Scientist: The target is a chemotaxis protein from the Pseudomonas syringae group: MEVNLSSEGKAAASSSSRDADIEQSGLPASVQKILKGIRELQRKIEETMDQLQKVLNDQSLDPEERRTKAAALQTVLSTLQAQVSNSTADLSSLMNSLKSSDSDKTKAGMLVLAKM

The starting binder is a nanobody, numbered sequentially along its chain: EVQLVESGGGLVQPGGSLRLSCAASGRLILLYLMAWYRQAPGKGRELVAGINLYGYTDYADSVKGRFTISRDNAKNTLYLQMNSLRPEDTAVYYCAASNSRSAYGLSVDPSEFDYWGQGTLVTVSS

In silico complex, binder last:
Amino acid sequence: MEVNLSSEGKAAASSSSRDADIEQSGLPASVQKILKGIRELQRKIEETMDQLQKVLNDQSLDPEERRTKAAALQTVLSTLQAQVSNSTADLSSLMNSLKSSDSDKTKAGMLVLAKM
Amino acid sequence: EVQLVESGGGLVQPGGSLRLSCAASGRLILLYLMAWYRQAPGKGRELVAGINLYGYTDYADSVKGRFTISRDNAKNTLYLQMNSLRPEDTAVYYCAASNSRSAYGLSVDPSEFDYWGQGTLVTVSS
Repeated sequence: MEVNLSSEGKAAASSSSRDADIEQSGLPASVQKILKGIRELQRKIEETMDQLQKVLNDQSLDPEERRTKAAALQTVLSTLQAQVSNSTADLSSLMNSLKSSDSDKTKAGMLVLAKM
Repeated sequence: EVQLVESGGGLVQPGGSLRLSCAASGRLILLYLMAWYRQAPGKGRELVAGINLYGYTDYADSVKGRFTISRDNAKNTLYLQMNSLRPEDTAVYYCAASNSRSAYGLSVDPSEFDYWGQGTLVTVSS
């Protein structure tokens, strides 16, 4: 029996496969929630980077329009990078309060880096 | 298309500190994987520290705890704070940038970096 996924199912599966390793990690649910939040911030950074590069390379924009759009996107990127830093600190603080093993801390760190 | 210019090198006693700067122009450094490399006489370039577009950092084992990479996006400048300097830190230090967002930021092949500065000399000698 062949399992058929719709376009929406394939998109959801692709997004879900990005988090499947977190869900199958054996880490506590509260840790998994922060990791998923970090992954979402990473995705937003990637999307905003793509937008910024498109704006910077878009020769149909006059120089002032390009500068204005780029500055707005740079502000968004800086904000998202700060949010990653804050969430990473929250992850570390949570795992310390849970007295997580060194093995679990290493696993969480690898999960943060695996989707870079 | 990005130009990188290092500064801040010089002669320093063992145990001293220096702060290297890498001023970038042409493109925003927040779009790049950024790194510091160094090259001692007669040796190849070795990674010192890297920072990726998410702000994650990593360091060569030989400098962990002594060196800190950072960036100032508003000034479009990358920094390397070097503390507790040792004679073996003597080298030309290079700022480098990679276009590749799939470049695993903190491993290590210099061929993955597309743009390089001209370097700044750090000499640690008594």

No binder here has been made or tested; all structures and binding effects are predictions.

Can you tell me whether L31V with Y54K makes this a weaker binder?

Colleague: Yes, it is predicted to be far weaker. The binder's Leu31, in CDR1, rests against the target's Met49. Its Tyr54, in CDR2, lies against target Gln42, Ile45, Glu46 and Met116 and hydrogen-bonds to Glu46. With a shorter valine and a flexible, charged lysine, no reliable binding mode emerges. Either mutation could be responsible.

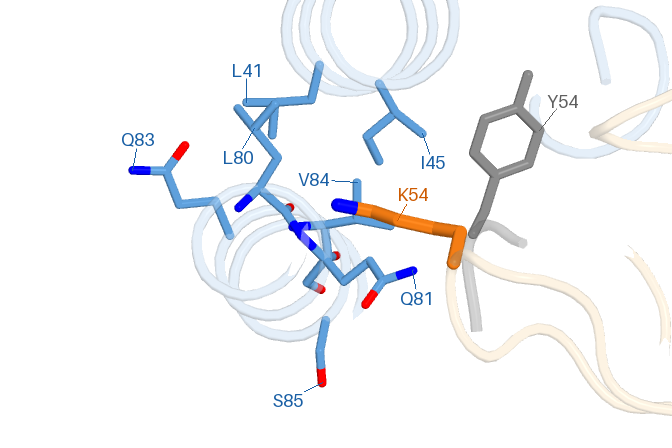
Y54K overlaid on the earlier pose near target Ile45, Gln81 and Val84, with the old side chain gray, the new one orange and target residues blue. Here and below, any dashes link polar atoms that lie close in one sampled model; only those that persist from model to model count as bonds in the text.

Scientist: Should I worry that G55N might wreck binding?

Colleague: No, it is expected to enhance it. The binder's Gly55 has no stable contact, whereas asparagine sits against target Gln81 and hydrogen-bonds to its backbone and to Ser85. A small amide seems well suited to these polar groups on the helix. G55N carries forward in the running best.

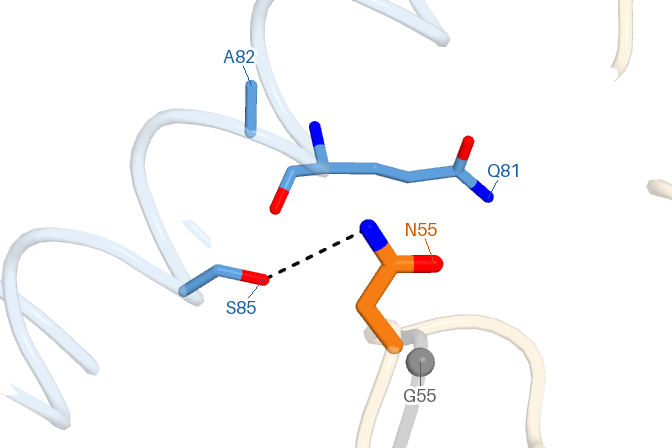
G55N beside target Gln81, Ala82 and Ser85.

Scientist: What does Y54Q do to the strength of the complex?

Colleague: It greatly weakens the modelled complex. The binder's Tyr54 covers target Gln42, Ile45 and Glu46, and with glutamine the nanobody cannot be placed with confidence. Glutamine could in principle keep the hydrogen bond to Glu46, so the broad ring probably matters.

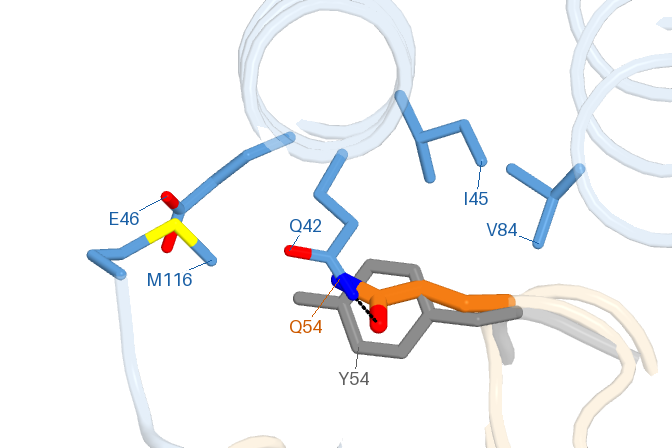
Y54Q among target Gln42, Ile45, Glu46 and Met116.

Scientist: Is N55Y something I'd regret ordering, binding-wise?

Colleague: Probably; predicted binding gets much worse. The mutation removes the amide that bonds to target Gln81 and Ser85, and the variant has no dependable pose. Tyrosine may be too bulky to sit so close to the helix.

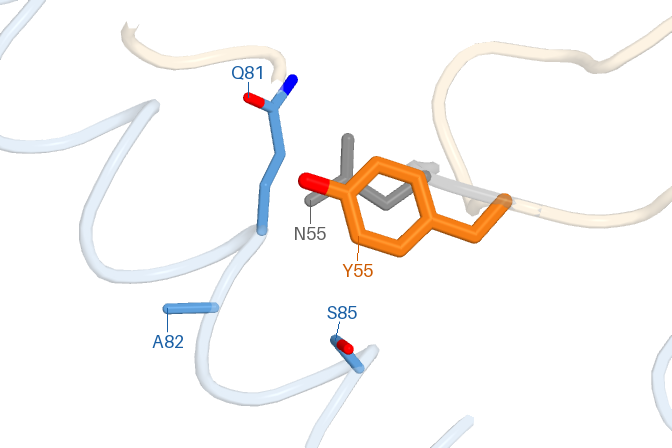
N55Y beside target Gln81, Ala82 and Ser85.

Scientist: Would the L31F variant bind better or worse than the running best?

Colleague: Far better, by prediction, so it becomes the running best. Leucine rests on target Met49 and phenylalanine only grazes it, so that contact doesn't explain the gain. Around it, binder Leu28 gains target Leu56, and binder Leu30 moves from target Gln74 and Leu77 to Leu52 and Gln53, while binder Arg71 loses a hydrogen bond to target Gln81. The larger ring may help reseat CDR1.

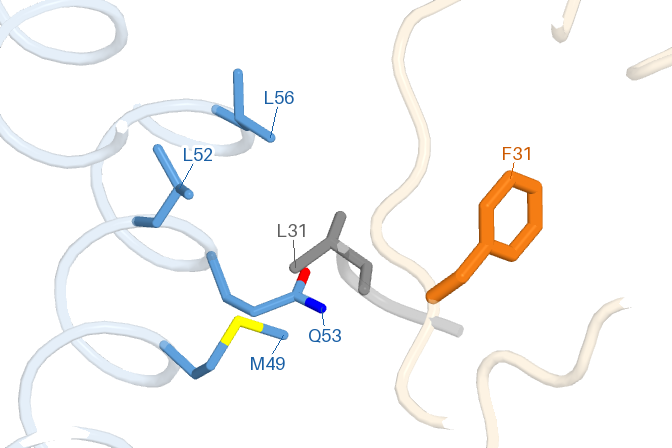
L31F near target Met49, Leu52, Gln53 and Leu56.

Scientist: Evaluate N99D with A103R: better binder, worse binder, or equivalent?

Colleague: About equivalent in the predictions. Neither CDR3 position holds a lasting contact with the target before or after, which is probably why the new charges matter little. The pair is not kept.

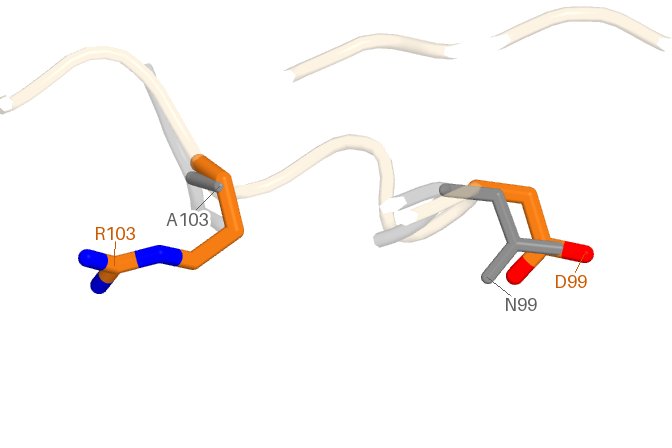
N99D and A103R, with no target residue close enough to draw.

Scientist: I was wondering whether Y54S makes this a weaker binder.

Colleague: Yes, it is computed to be much weaker, with no trustworthy pose. Serine keeps a hydroxyl, but is presumably too short to reach target Glu46 or to cover Gln42 and Ile45 as tyrosine does.

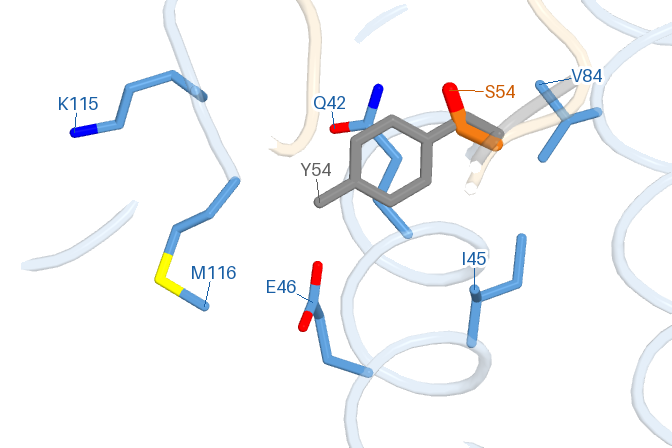
Y54S overlaid on the earlier pose, near target Gln42, Ile45 and Glu46.

Scientist: And Y54H? Should I be worried about binding?

Colleague: Yes, binding is predicted to worsen sharply. Yet histidine still meets target Gln42, Ile45 and Glu46 and keeps the hydrogen bond, so the local contacts don't explain it. CDR1 also rearranges, with binder Leu28 and Leu30 leaving target Leu56. Perhaps the smaller, more polar ring fills the site less well.

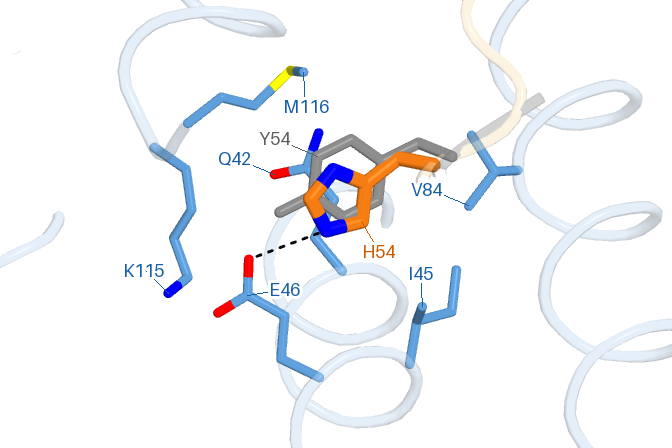
Y54H among target Gln42, Ile45, Glu46 and Met116.

Scientist: What do L30T and D109K together do to the strength of the complex?

Colleague: They are predicted to strengthen it, and both join the running best. Binder Leu30 spans target Met49, Leu52, Gln53 and Leu56, while the smaller threonine touches Met49 and Leu77. Binder Phe31 now settles onto target Met49 and Leu52, and binder Leu28 shifts from target Leu56 to Leu52. In exchange, binder Tyr32 leaves Met49, and binder Arg101 loses its salt bridge to target Asp50.

Threonine may make room for the neighboring ring. Binder position 109 has no stable contact either way, but this variant cannot separate the two mutations.

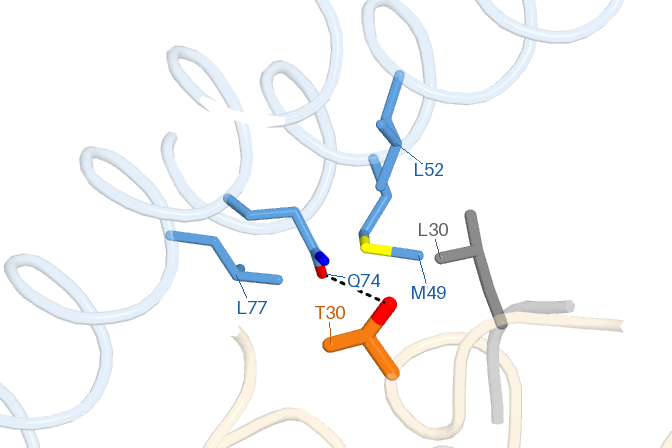
L30T near target Met49, Leu52, Gln74 and Leu77, with the old binder overlaid on the new pose.

Scientist: Would I regret ordering F31Y?

Colleague: Probably; modelled binding gets worse. Binder Phe31 lies across target Met49, Leu52, Gln53 and Leu56, but tyrosine only brushes Met49. Its hydroxyl is likely costly to bury on this mostly nonpolar patch. Binder Leu28 also loses target Leu52, and binder Tyr104 loses target Leu113.

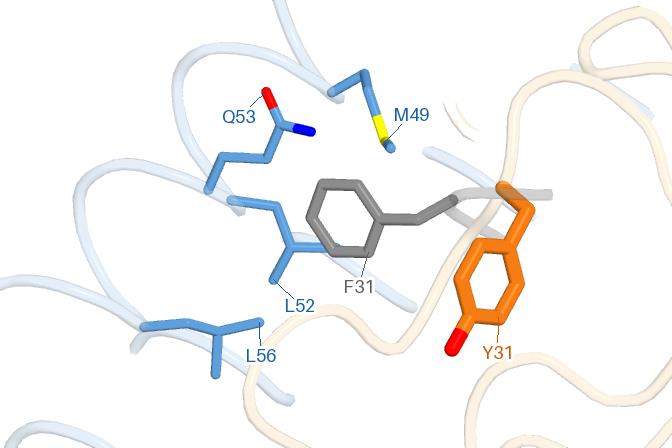
F31Y near target Met49, Leu52, Gln53 and Leu56.

Scientist: Would the T30S variant bind better or worse than the running best?

Colleague: Neither; the prediction is about the same. Serine keeps target Met49 and trades the contact with Leu77 for a hydrogen bond to Gln74, which may offset the missing methyl group. The binder keeps Thr30.

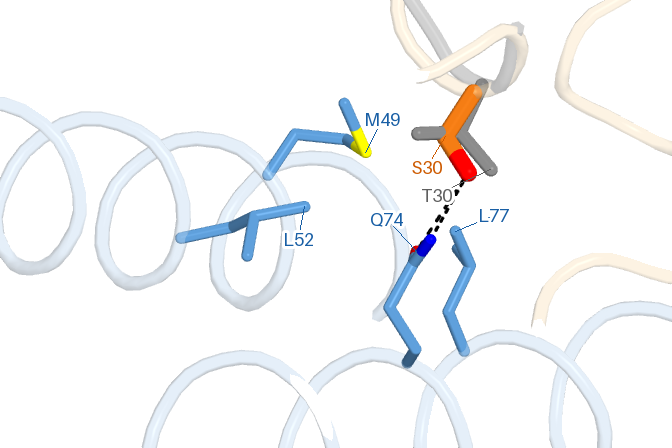
T30S near target Met49, Gln74 and Leu77.

Scientist: How does T30I rate: better, worse, or equivalent?

Colleague: A worse binder, as computed. Threonine sits against target Met49 and Leu77, whereas isoleucine only skims those two, Leu52 and Gln81. The binder's framework Asn73 also loses its backbone hydrogen bond with target Gln74. Both side chains are beta-branched, so the added bulk or lost hydroxyl is the likelier cause.

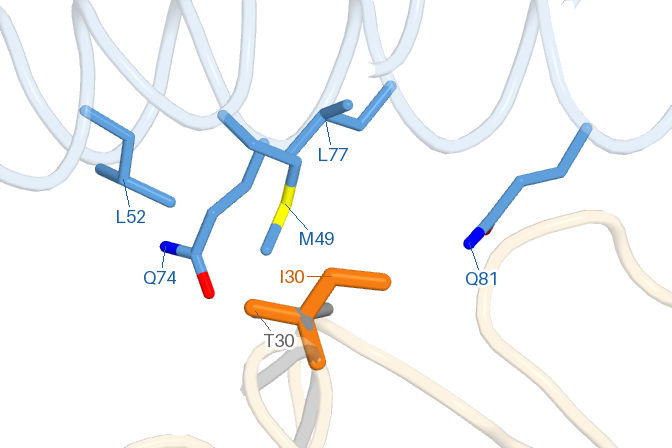
T30I near target Met49, Leu52, Leu77 and Gln81.

Scientist: Could you tell me whether going back with F31L weakens the binder?

Colleague: Yes, predicted binding is far weaker. Leucine retains target Met49 and Gln53 but misses Leu52 and Leu56, and binder Thr30 loses Met49. Together with L31F, this suggests that the patch needs phenylalanine's wider hydrophobic face.

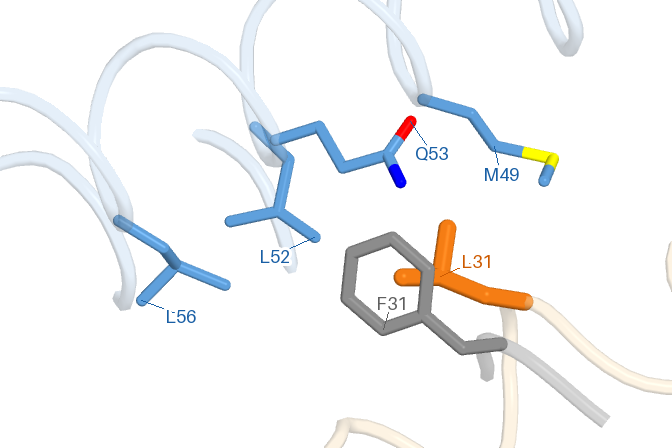
F31L near target Met49, Leu52, Gln53 and Leu56.

Scientist: Is L28I any cause for worry?

Colleague: Yes, binding is expected to worsen. Binder Leu28 touches target Leu52 and Gln74; isoleucine meets Leu56 instead, and the pose shifts. Binder Thr30 and Tyr32 find new contacts, but binder Phe31 comes off target Met49 and Leu52. Branching nearer the backbone may disturb how the loop sits.

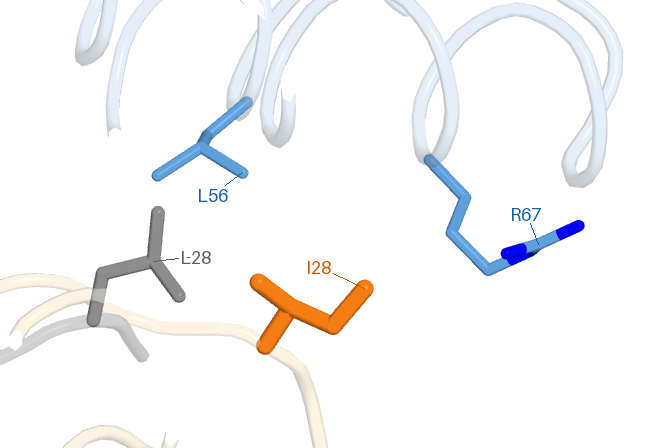
L28I near target Leu56 and Arg67, with the old binder overlaid on the new pose.

Scientist: How does Y56R affect the strength of the complex?

Colleague: It is predicted to weaken it severely. Binder Tyr56, in CDR2, hydrogen-bonds to target Gln42 and leans on Val84 and Val112. Arginine gives these up for target Leu113, and binder Leu53 loses target Ile45. A flexible, charged chain seems a poor substitute for a ring against these valines.

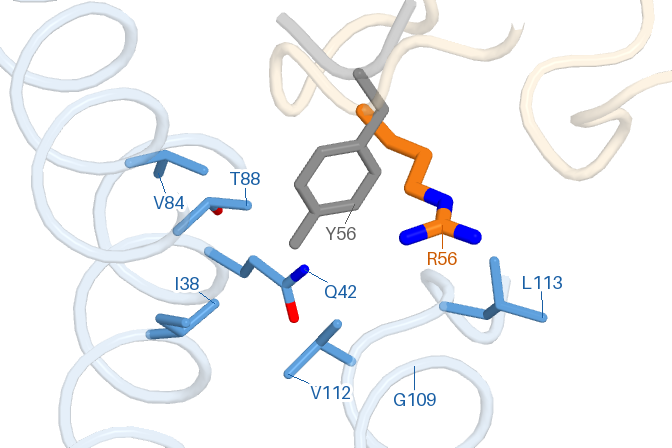
Y56R among target Gln42, Val84, Val112 and Leu113.

Scientist: Is L53Y with N55L an order I'd regret?

Colleague: Probably; computed binding gets far worse. At binder position 53, tyrosine keeps target Met49 and the backbone hydrogen bond with Gln81 but loses Ile45. At 55, leucine still touches target Gln81, but its side chain cannot hydrogen-bond to that residue or Ser85. Binder Leu28 and Thr30 lose contacts too. The blame cannot be assigned to either mutation alone.

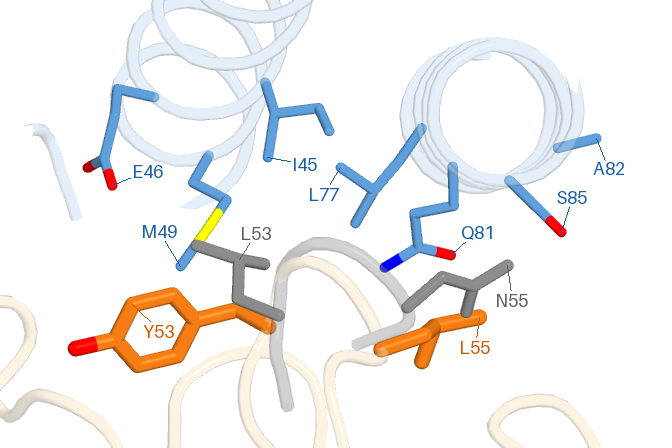
L53Y and N55L near target Ile45, Met49, Gln81 and Ser85.

Scientist: Would T30L with Y104W bind better or worse than the running best?

Colleague: Worse, by prediction. Binder Leu30 leaves target Leu77 and spreads again over Met49, Leu52, Gln53 and Leu56, while binder Leu28 moves from Leu52 to Leu56. In CDR3, tryptophan touches target Leu113 just as tyrosine does. Leucine may compete with binder Phe31 for the same patch, though an effect of tryptophan cannot be excluded.

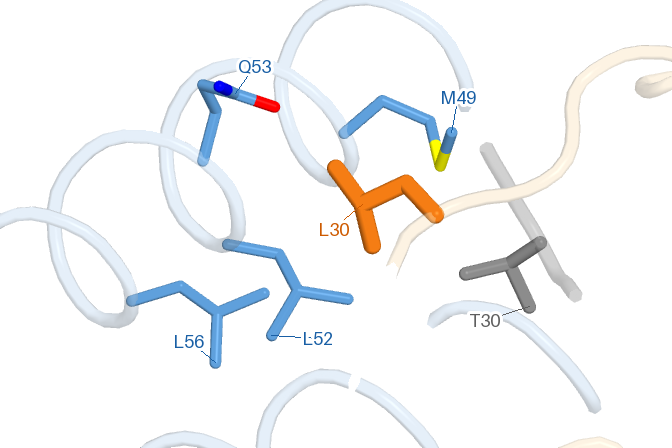
T30L near target Met49, Leu52, Gln53 and Leu56, with the old binder overlaid on the new pose.

Scientist: Which design comes out best overall?

Colleague: The one carrying L30T, L31F, G55N and D109K. It is predicted to bind far better than the start, with a confidently modelled interface: EVQLVESGGGLVQPGGSLRLSCAASGRLITFYLMAWYRQAPGKGRELVAGINLYNYTDYADSVKGRFTISRDNAKNTLYLQMNSLRPEDTAVYYCAASNSRSAYGLSVKPSEFDYWGQGTLVTVSS

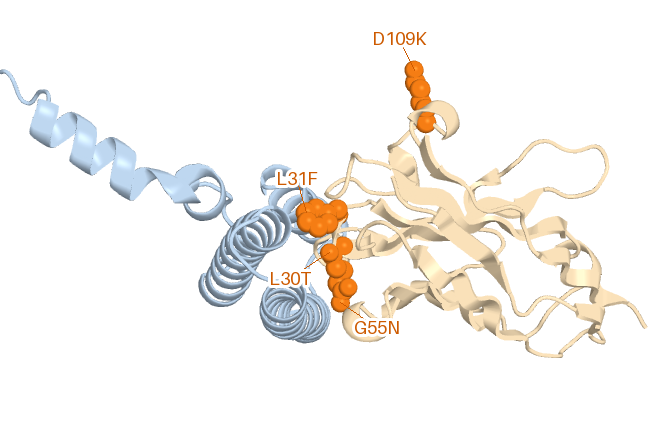
The whole final complex, with the target pale blue, the binder pale orange and the side chains changed by L30T, L31F, G55N and D109K as orange spheres.

Scientist: So what does this target want from a binder?

Colleague: The predictions favor CDR1 and CDR2 fitted closely to its helices. In CDR1, that means phenylalanine at 31 on the target patch of Met49, Leu52, Gln53 and Leu56, supported by leucine at binder position 28 and a small threonine or serine at 30.

In CDR2, they favor Tyr54 against target Gln42, Ile45 and Glu46, binder Asn55 bonding to target Gln81 and Ser85, and binder Tyr56 spanning target Gln42, Val84 and Val112. The best design also keeps Leu53 on target Ile45 and Met49. Binder Asn73, Arg101 and Tyr104 add hydrogen bonds, a salt bridge and packing, respectively, though no variant isolates their value or that of Leu53.

The predictions argue against replacing either CDR2 tyrosine with a smaller or charged residue, putting a bulky one at 30 or 55, using isoleucine at 28, or giving the ring at 31 a hydroxyl. Changing charges away from the interface, at 99 and 103 together, brings no predicted gain.